Swapping residues in a nanobody against a HicA toxin

The starting design was a nanobody modelled against a bacterial HicA family toxin from a type II toxin-antitoxin system. It lay across a helix near the toxin's C-terminus and reached onto a neighboring loop.

Target sequence: MGDEYLLARMMRSKAGWGQADLERLYLSFGFDKREGGKHSVYVHPADPRQLRATVARHTSLPTGYVQTAIRLIRLLKEIQSESDP

Starting nanobody: EVQLLESGGGEVQPGGSLRLSCAASGFTFSSYFMSWYRQAPGKQREWVSTIGRLGDSIYAESVKGRFTISRDNAKNTLYLQMSSLRAEDTAVYYCARLRRGSYGLSDPDEYDVWGQGTLVTVKP

The two are predicted to dock like this:
């Protein structure tokens, strides 16, 4: 089970989050961290090519990063609900 | 009979727009992830975009910001709005249904129903 409380908080307000917050969210939902140059990369083993995101290493991020995380996690949860009949 | 039928292809100038449609029949459309693929002459079939059952979507890097996938579950129809078209977008475009329970969103072997394709040609 991922951090549903953190996900819900981000869904209510997408501003004021940093890379560390998104890392906590992604890791809680089973993504793995990969190192990039100026960015951290998070990939999910279910589909590492398409369930992935790059996040700038900043303490305050544009809301697009949060929106991307929310979309990826919702897609992942849809897939998992099909695989867990 | 399960079917997917693409339409909306044609010739367009660079920078132009097209909207592709894919009519689904014979299955519960709203229960499936759906994707667009494309195949240029002499190339392998390439994943373009996937949309989940509730409308969340992901895109290949080459089309991000230019293409928008959408679905209308009431009409059993998948769409691809293409804008800022380029010569490299010339291809036959296919819609495809992802097998239930598959994790391989960009793996064509995980798609169990394919349309016939619709040709998009971007002129010089």
């Amino acid at each position: 089970m991922g951090d549903e409380y953190l996900l819900a908080r981000m869904m209510r307000s997408k501003a004021g989050w940093g890379q560390a917050d998104l890392e906590r969210l992604y890791l809680s939902f089973g993504f793995d961290k990969r190192e990039g140059g100026k960015h951290s990369v998070y990939v999910h083993p279910a589909d590492p090519r398409q369930l992935r995101a790059t996040v700038a290493r900043h303490t305050s991020l544009p809301t697009g990063y949060v929106q991307t995380a929310i979309r990826l996690i919702r897609l992942l949860k849809e897939i998992q609900s099909e695989s867990d009949p | 009979e399960v079917q997917l039928l693409e339409s909306g292809g044609g010739e367009v100038q660079p920078g132009g727009s097209l909207r592709l449609s894919c009519a689904a029949s014979g299955f519960t459309f709203s229960s499936y992830f759906m994707s667009w693929y494309r195949q240029a002459p002499g190339k392998q079939r390439e994943w373009v975009s996937t949309i989940g059952r509730l409308g969340d979507s992901i895109y290949a890097e080459s089309v991000k910001g230019r293409f928008t996938i959408s679905r209308d579950n009431a009409k059993n129809t998948l769409y691809l709005q293409m804008s800022s078209l380029r010569a490299e977008d010339t291809a036959v475009y296919y819609c495809a249904r992802l097998r239930r329970g598959s994790y391989g969103l960009s793996d064509p072997d995980e798609y169990d129903v394919w349309g016939q394709g619709t040709l998009v040609t971007v002129k010089p």

Numbering runs sequentially along each chain, not by an antibody scheme. From CDR1, the nanobody's F33 rested on the target helix at L75, E78 and I79. From CDR2, R53 and D56 paired with charged residues along that helix. CDR3 stretched from the target's E82 to its loop at A46, D47 and Q50, where the framework's W47 also met Q50.

All structures and binding outcomes here were computed, not measured. Each round made one or two swaps in the parent sequence, meaning the best design up to that point.

Round 1 altered the binder by R100K and S106E, both in CDR3. R100 had formed a salt bridge with the target's E82, and S106 a hydrogen bond with its Q50. The predicted grip was loosened greatly, and the swaps were dropped. The variant could not be placed reliably on the target, so neither swap could be singled out.

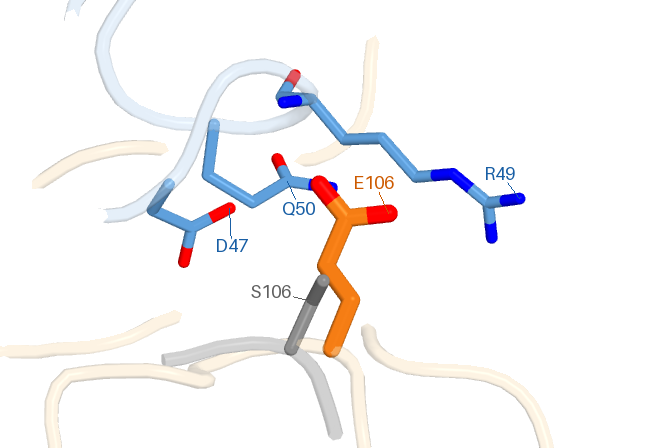
S106E laid onto the earlier pose near target D47, R49 and Q50, with the old side chain gray, the new one orange and target residues blue. The close-ups each come from a single predicted structure, whose polar contacts are dashed; the text counts only contacts that most of the models share.

Round 2 paired F33A with G101R. The F33 ring had covered target L75, E78 and I79, while the backbone of G101, in CDR3, hydrogen-bonded to target E82. With these swapped in, the nanobody was predicted to bind much like the parent sequence, which stayed in place. A33 only grazed E78, R101 lay against E82, and binder R53 lost some helix contacts. New contacts from binder S31 to target P85 and from binder S106 to target D47 may have offset the losses.

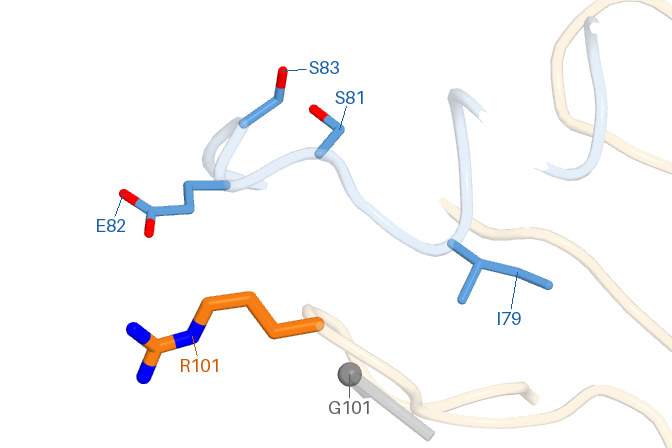
G101R beside target I79, S81, E82 and S83.

Round 3 tried R53G and G104L. R53 had made salt bridges to target E78 and E82 and a hydrogen bond to S81, while G104 in CDR3 skimmed target A46 and D47. After these swaps, the binder was expected to hold on far more loosely than the parent sequence. No dependable pose emerged. Removing the arginine's network was a plausible cause, though the leucine could also have contributed.

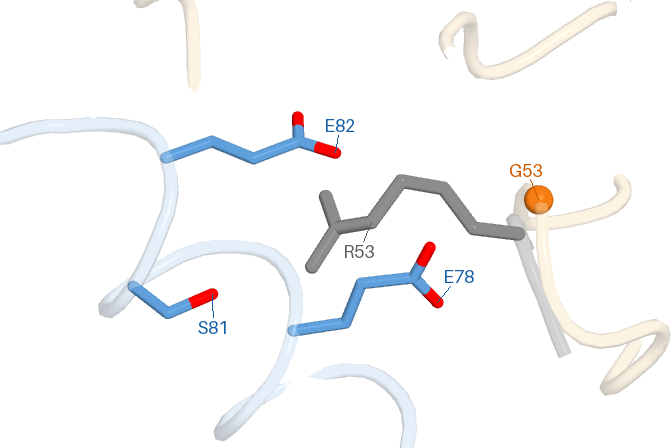
R53G with target E78, S81 and E82.

Round 4 changed CDR3 by R100H and Y103F. R100 had paired with target E82, and Y103 had nestled against target A46, I79 and S83. The modelled grip was loosened. H100 hardly reached E82, and F103 kept A46 and I79 but not S83. Either loss might have mattered.

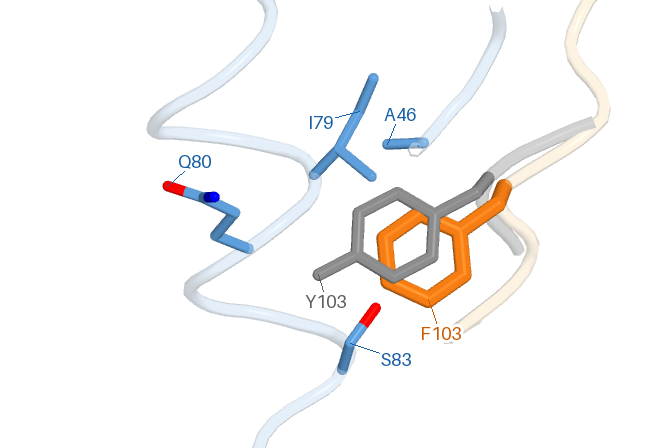
Y103F among target A46, I79, Q80 and S83.

Round 5 made the single swap F33W, enlarging the CDR1 ring that sat on target L75, E78 and I79. The nanobody ended up a much weaker predicted binder, with no trustworthy placement on the toxin. Tryptophan may have been too bulky for the space against the helix.

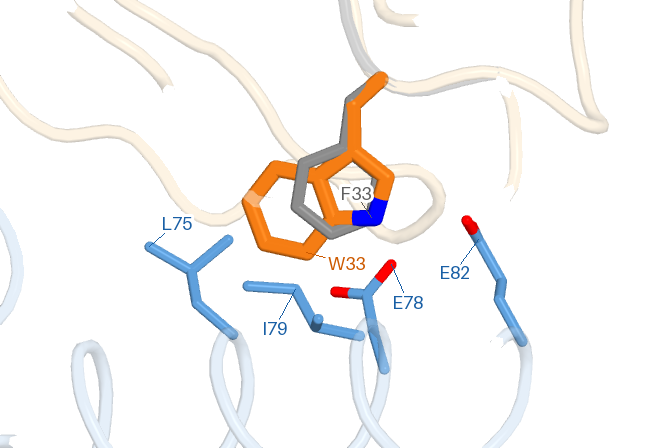
F33W laid onto the earlier pose, with target L75, E78, I79 and E82.

Round 6, still working from the starting design, introduced S102V at a CDR3 position that only brushed target I79. Afterward the binder was predicted to hold on more tightly, and the variant became the parent sequence. V102 itself remained marginal to the interface, but binder Y103 gained target L76 and the G104 backbone gained a hydrogen bond to target D47, while R100 lost its salt bridge. The branched valine may have favored a loop shape that seated its neighbors better.

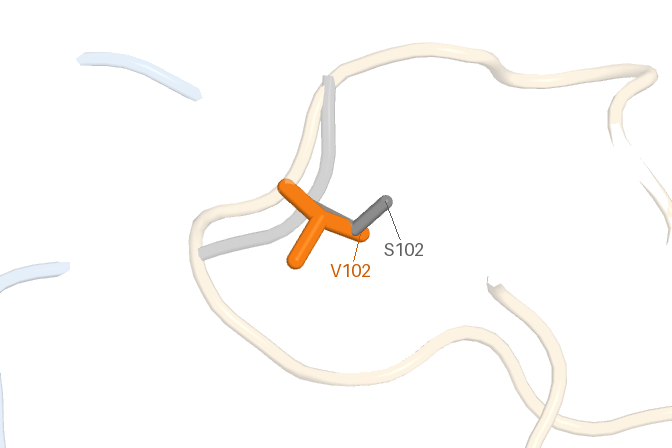
S102V, with no target residue close enough to draw.

Round 7 altered the binder by D107E, lengthening a CDR3 acid that had no lasting contact with the target. Its computed grip was loosened sharply. E107 did form a salt bridge with target R49, but Y103 lost target L76 and G104 lost its bond to target D47. Reaching for the new partner may have pulled the loop out of a better position.

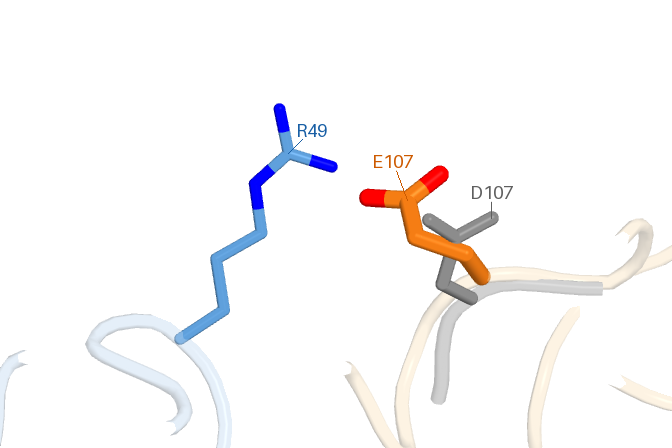
D107E next to target R49.

Round 8 tested Y103F alone, removing the hydroxyl from a ring that now touched target A46, L76 and I79. The result was a weaker predicted binder. F103 lost L76, while binder R100 recovered its salt bridge to target E82, which apparently did not make up for the change.

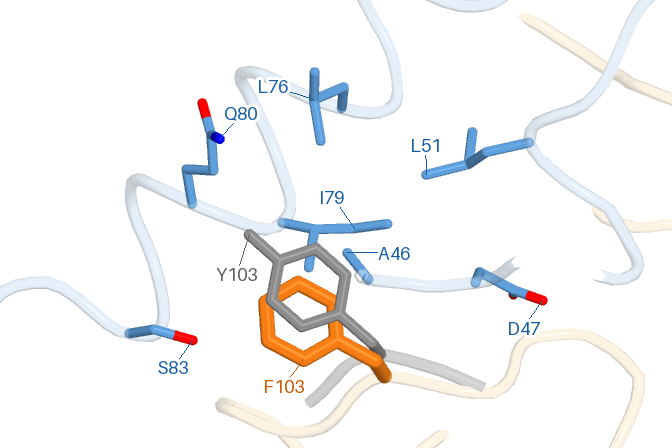
Y103F with nearby target residues including A46, L76, I79 and S83.

Round 9 made S31N in CDR1, where the serine had only a glancing contact with target E82. After the swap, the binder was expected to hold on more tightly than the parent sequence, so N31 was carried forward alongside V102. The asparagine touched E82 just as lightly, and the contacts did not explain the gain.

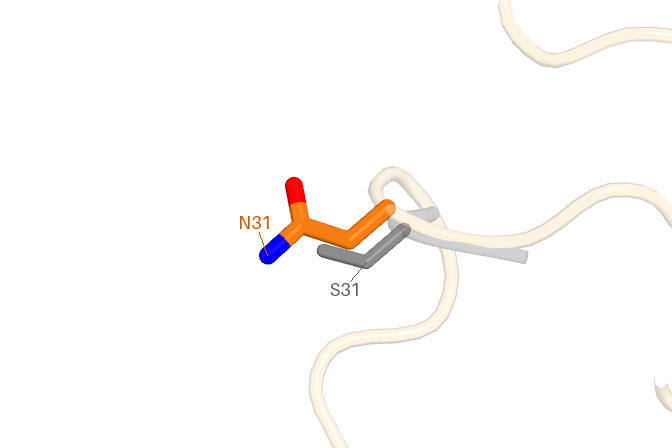
S31N, with no target residue within drawing distance.

Round 10 applied Y103F to this new parent sequence, in which the tyrosine still met target A46, L76 and I79. The predicted grip was loosened. This time the phenylalanine kept those same partners, so losing L76 could not be the whole explanation for the swap's cost.

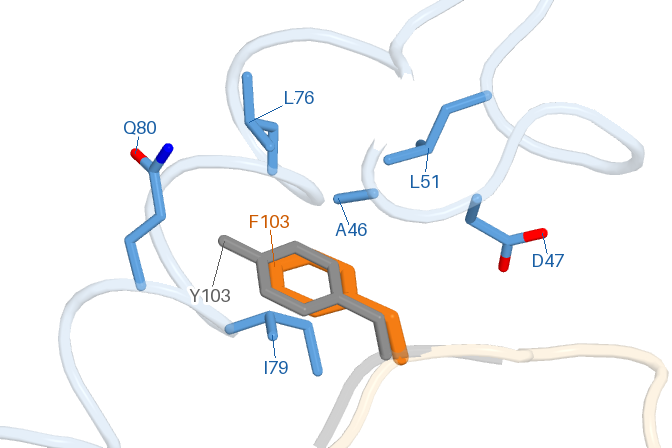
Y103F surrounded by target A46, D47, L51, L76, I79 and Q80.

Round 11 reversed a CDR2 charge with D56R. The aspartate had lain against target R71, R74 and L75, forming a salt bridge with R74 while sitting near the like-charged E78. With arginine swapped in, the nanobody ended up a far weaker binder by prediction, and its pose was uncertain. Repulsion from R71 and R74 probably outweighed any attraction to E78.

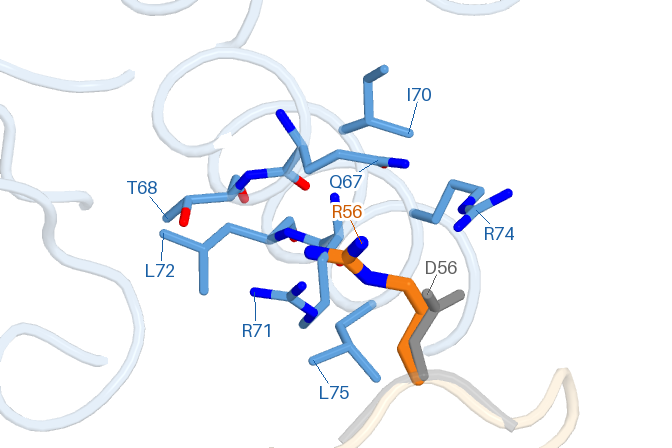
D56R laid onto the earlier pose, near target residues including R71, R74 and L75.

Round 12 combined Y103F with E110S in CDR3. Y103 had rested on target A46, L76 and I79, whereas E110 had no consistent partner on the toxin. After both swaps, the modelled binder held on more tightly than the parent sequence, and both were kept. F103 now also reached target D47, L51 and Q80. Binder L54 gained a backbone hydrogen bond to target E78 and L105 met target Q50, while F33 lost a contact with target E82. S110 stayed off the interface. Since Y103F alone had hurt, E110S seemed to make the difference, perhaps by changing the loop's shape or charge.

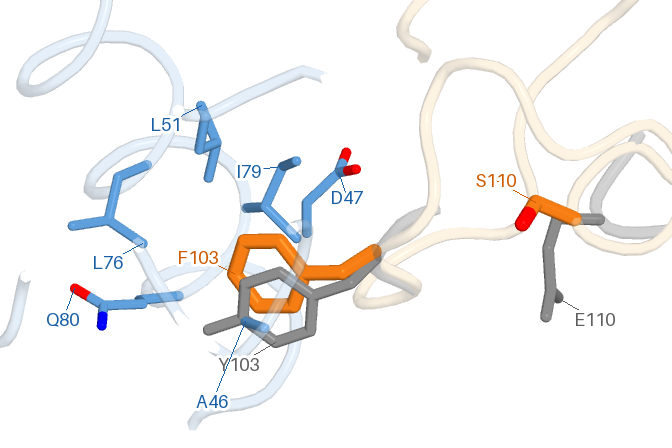
Y103F and E110S, with target A46, D47, L51, L76, I79 and Q80.

Round 13 altered the binder by R53W, replacing the arginine that engaged target E78, S81 and E82. The predicted grip was loosened greatly. Tryptophan still lay against both glutamates and kept its backbone bond to E78, but the salt bridges and side-chain hydrogen bonds vanished. Binder L54, G101 and G104 lost backbone bonds too. Covering this acidic patch seemed a poor substitute for matching its charge.

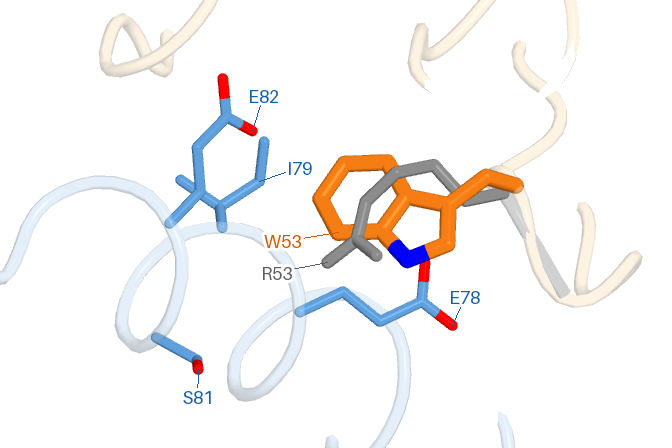
R53W beside target E78, I79, S81 and E82.

Round 14 restored the hydroxyl with F103Y, on a ring that touched target A46, D47, L51, L76, I79 and Q80. The nanobody ended up with about the same predicted binding as the parent sequence, which retained F103. Tyrosine contacted only A46, L76 and I79, so the phenylalanine's wider reach apparently counted for little. This again pointed to E110S as the source of the gain in round 12.

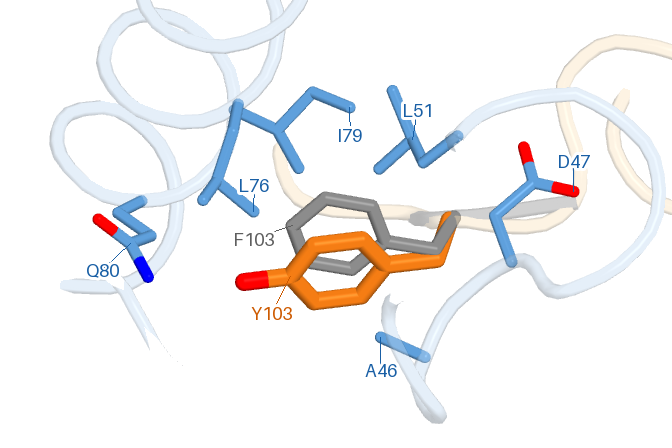
F103Y among target A46, D47, L51, L76, I79 and Q80.

Round 15 paired F33L with F103W. F33 had covered target L75, E78 and I79, and F103 had sat between the target's loop and helix. After these swaps, the binder was computed to hold on far more loosely than the parent sequence. L33 kept only I79, W103 lost D47, and binder L54 came away from E78, although I58 met target L75 and R100 regained its salt bridge. Thinner coverage of the helix was possible, but alanine at 33 had been tolerated alongside G101R, and the larger ring at 103 could equally have been responsible.

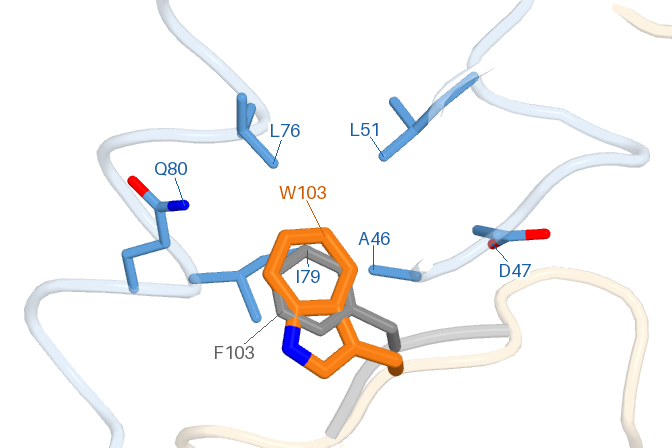
F103W with target A46, D47, L51, L76, I79 and Q80.

Round 16 changed CDR2 by S57Q, at a serine that just grazed target R71. The expected grip was loosened. Q57 made a backbone hydrogen bond to R71 and binder I58 picked up target L75, so the contacts offered no clear reason for the decline.

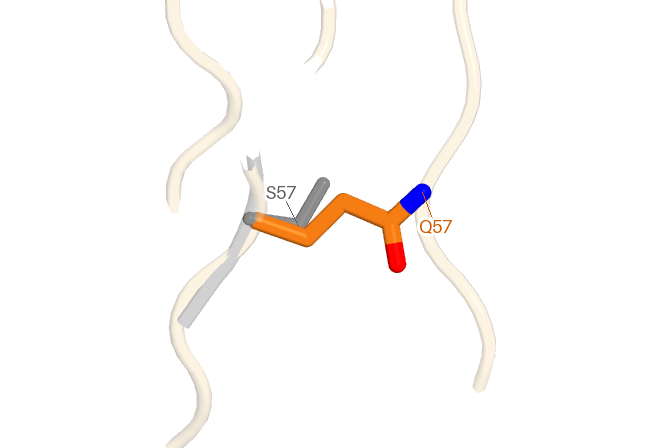
S57Q, with no target residue near enough to be shown.

Round 17 tried R53H and R100K. R53 had bonded to target E78, S81 and E82, and R100 had leaned on E82. The swaps left a weaker predicted binder. H53 touched both glutamates and hydrogen-bonded to E82 but formed no salt bridge, K100 stayed against E82, and binder L105 lost target Q50. The missing charge pairing at 53 was a likely cause, though the swaps were not separated.

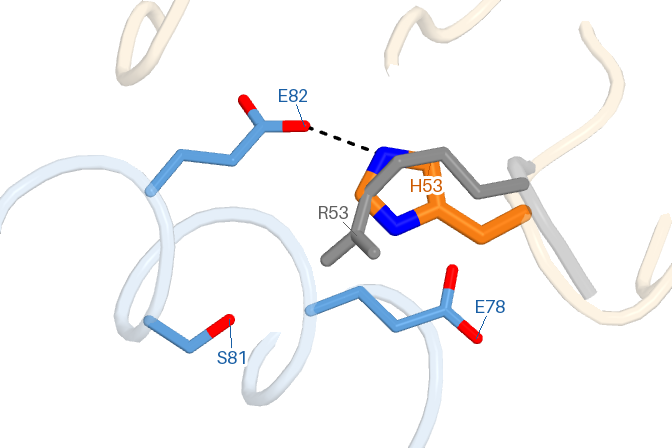
R53H near target E78, S81 and E82.

Round 18 made D107S, removing a CDR3 charge that had no persistent target contact. Afterward the binder was predicted to hold on about as tightly as the parent sequence, and D107 stayed. Serine found no steady partner either. Set beside D107E, this suggested that the charge was dispensable and that the glutamate's longer reach had been the trouble.

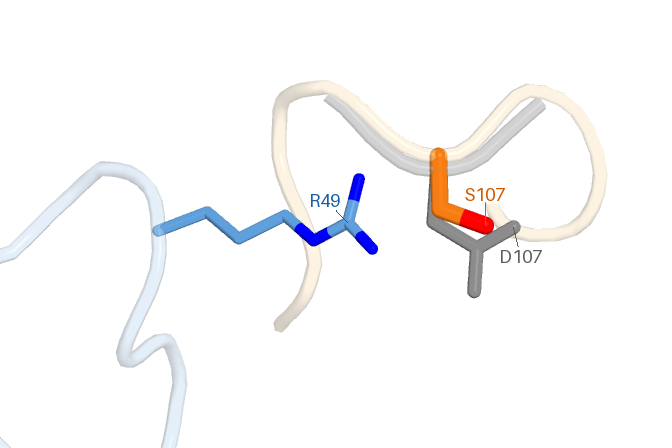
D107S with target R49.

Round 19 altered the binder by G101V, at a glycine whose backbone hydrogen-bonded to target E82 and S83. The modelled grip was loosened sharply. Valine touched target I79, but those bonds disappeared, as did the binder's L54 bond to E78, R100 contact with E82 and F103 contact with A46. Arginine had been tolerated here alongside F33A, so the problem may have been valine's branching close to the backbone more than size alone.

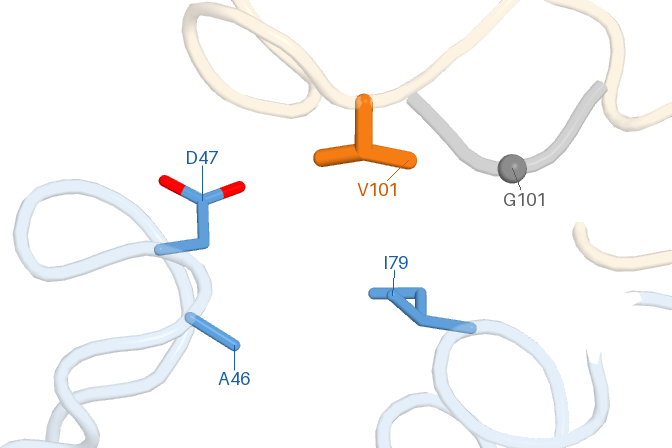
G101V, with the old binder laid onto the new pose near target A46, D47 and I79.

The best design overall came from round 12 and carried S31N, S102V, Y103F and E110S. It was predicted to bind far better than the starting nanobody, with a confidently modelled interface.

Final nanobody: EVQLLESGGGEVQPGGSLRLSCAASGFTFSNYFMSWYRQAPGKQREWVSTIGRLGDSIYAESVKGRFTISRDNAKNTLYLQMSSLRAEDTAVYYCARLRRGVFGLSDPDSYDVWGQGTLVTVKP

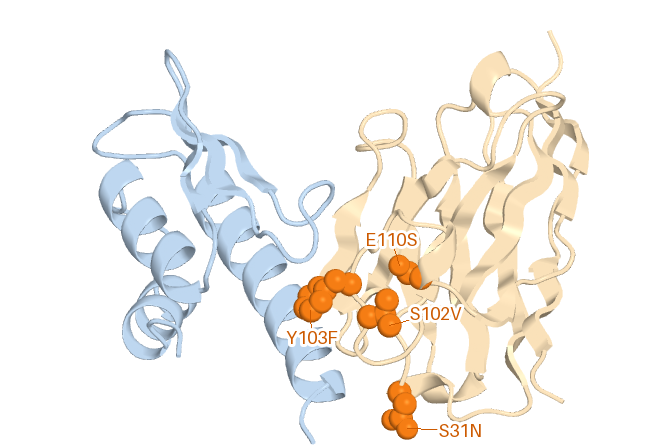
The whole final complex, with the target pale blue, the binder pale orange and side chains that differ from the start as orange spheres.

Against this target, the predictions favored a binder that matched the charges along the helix, with arginine at 53 facing target E78 and E82, and aspartate at 56 facing target R74. They favored phenylalanine at 33 over target L75 and I79, and an aromatic ring at 103 between target A46, L76 and I79. Tyrosine suited that spot throughout, while phenylalanine matched it only with serine at 110. The CDR3 backbone supplied further hydrogen bonds, from G101 to the end of the target helix and from G104 and L105 to target D47, with S106 bonding to target Q50.

Around that core, the predictions favored asparagine at 31, valine at 102 and serine at 110, all with little or no direct contact. They disfavored tryptophan at 33 or 53, arginine at 56, glutamine at 57, valine at 101 and glutamate at 107. Several of those swaps added a contact and still fared worse, so the safer course was to preserve the charge pairs at 53 and 56 and the seating of CDR3 while varying the residues around them.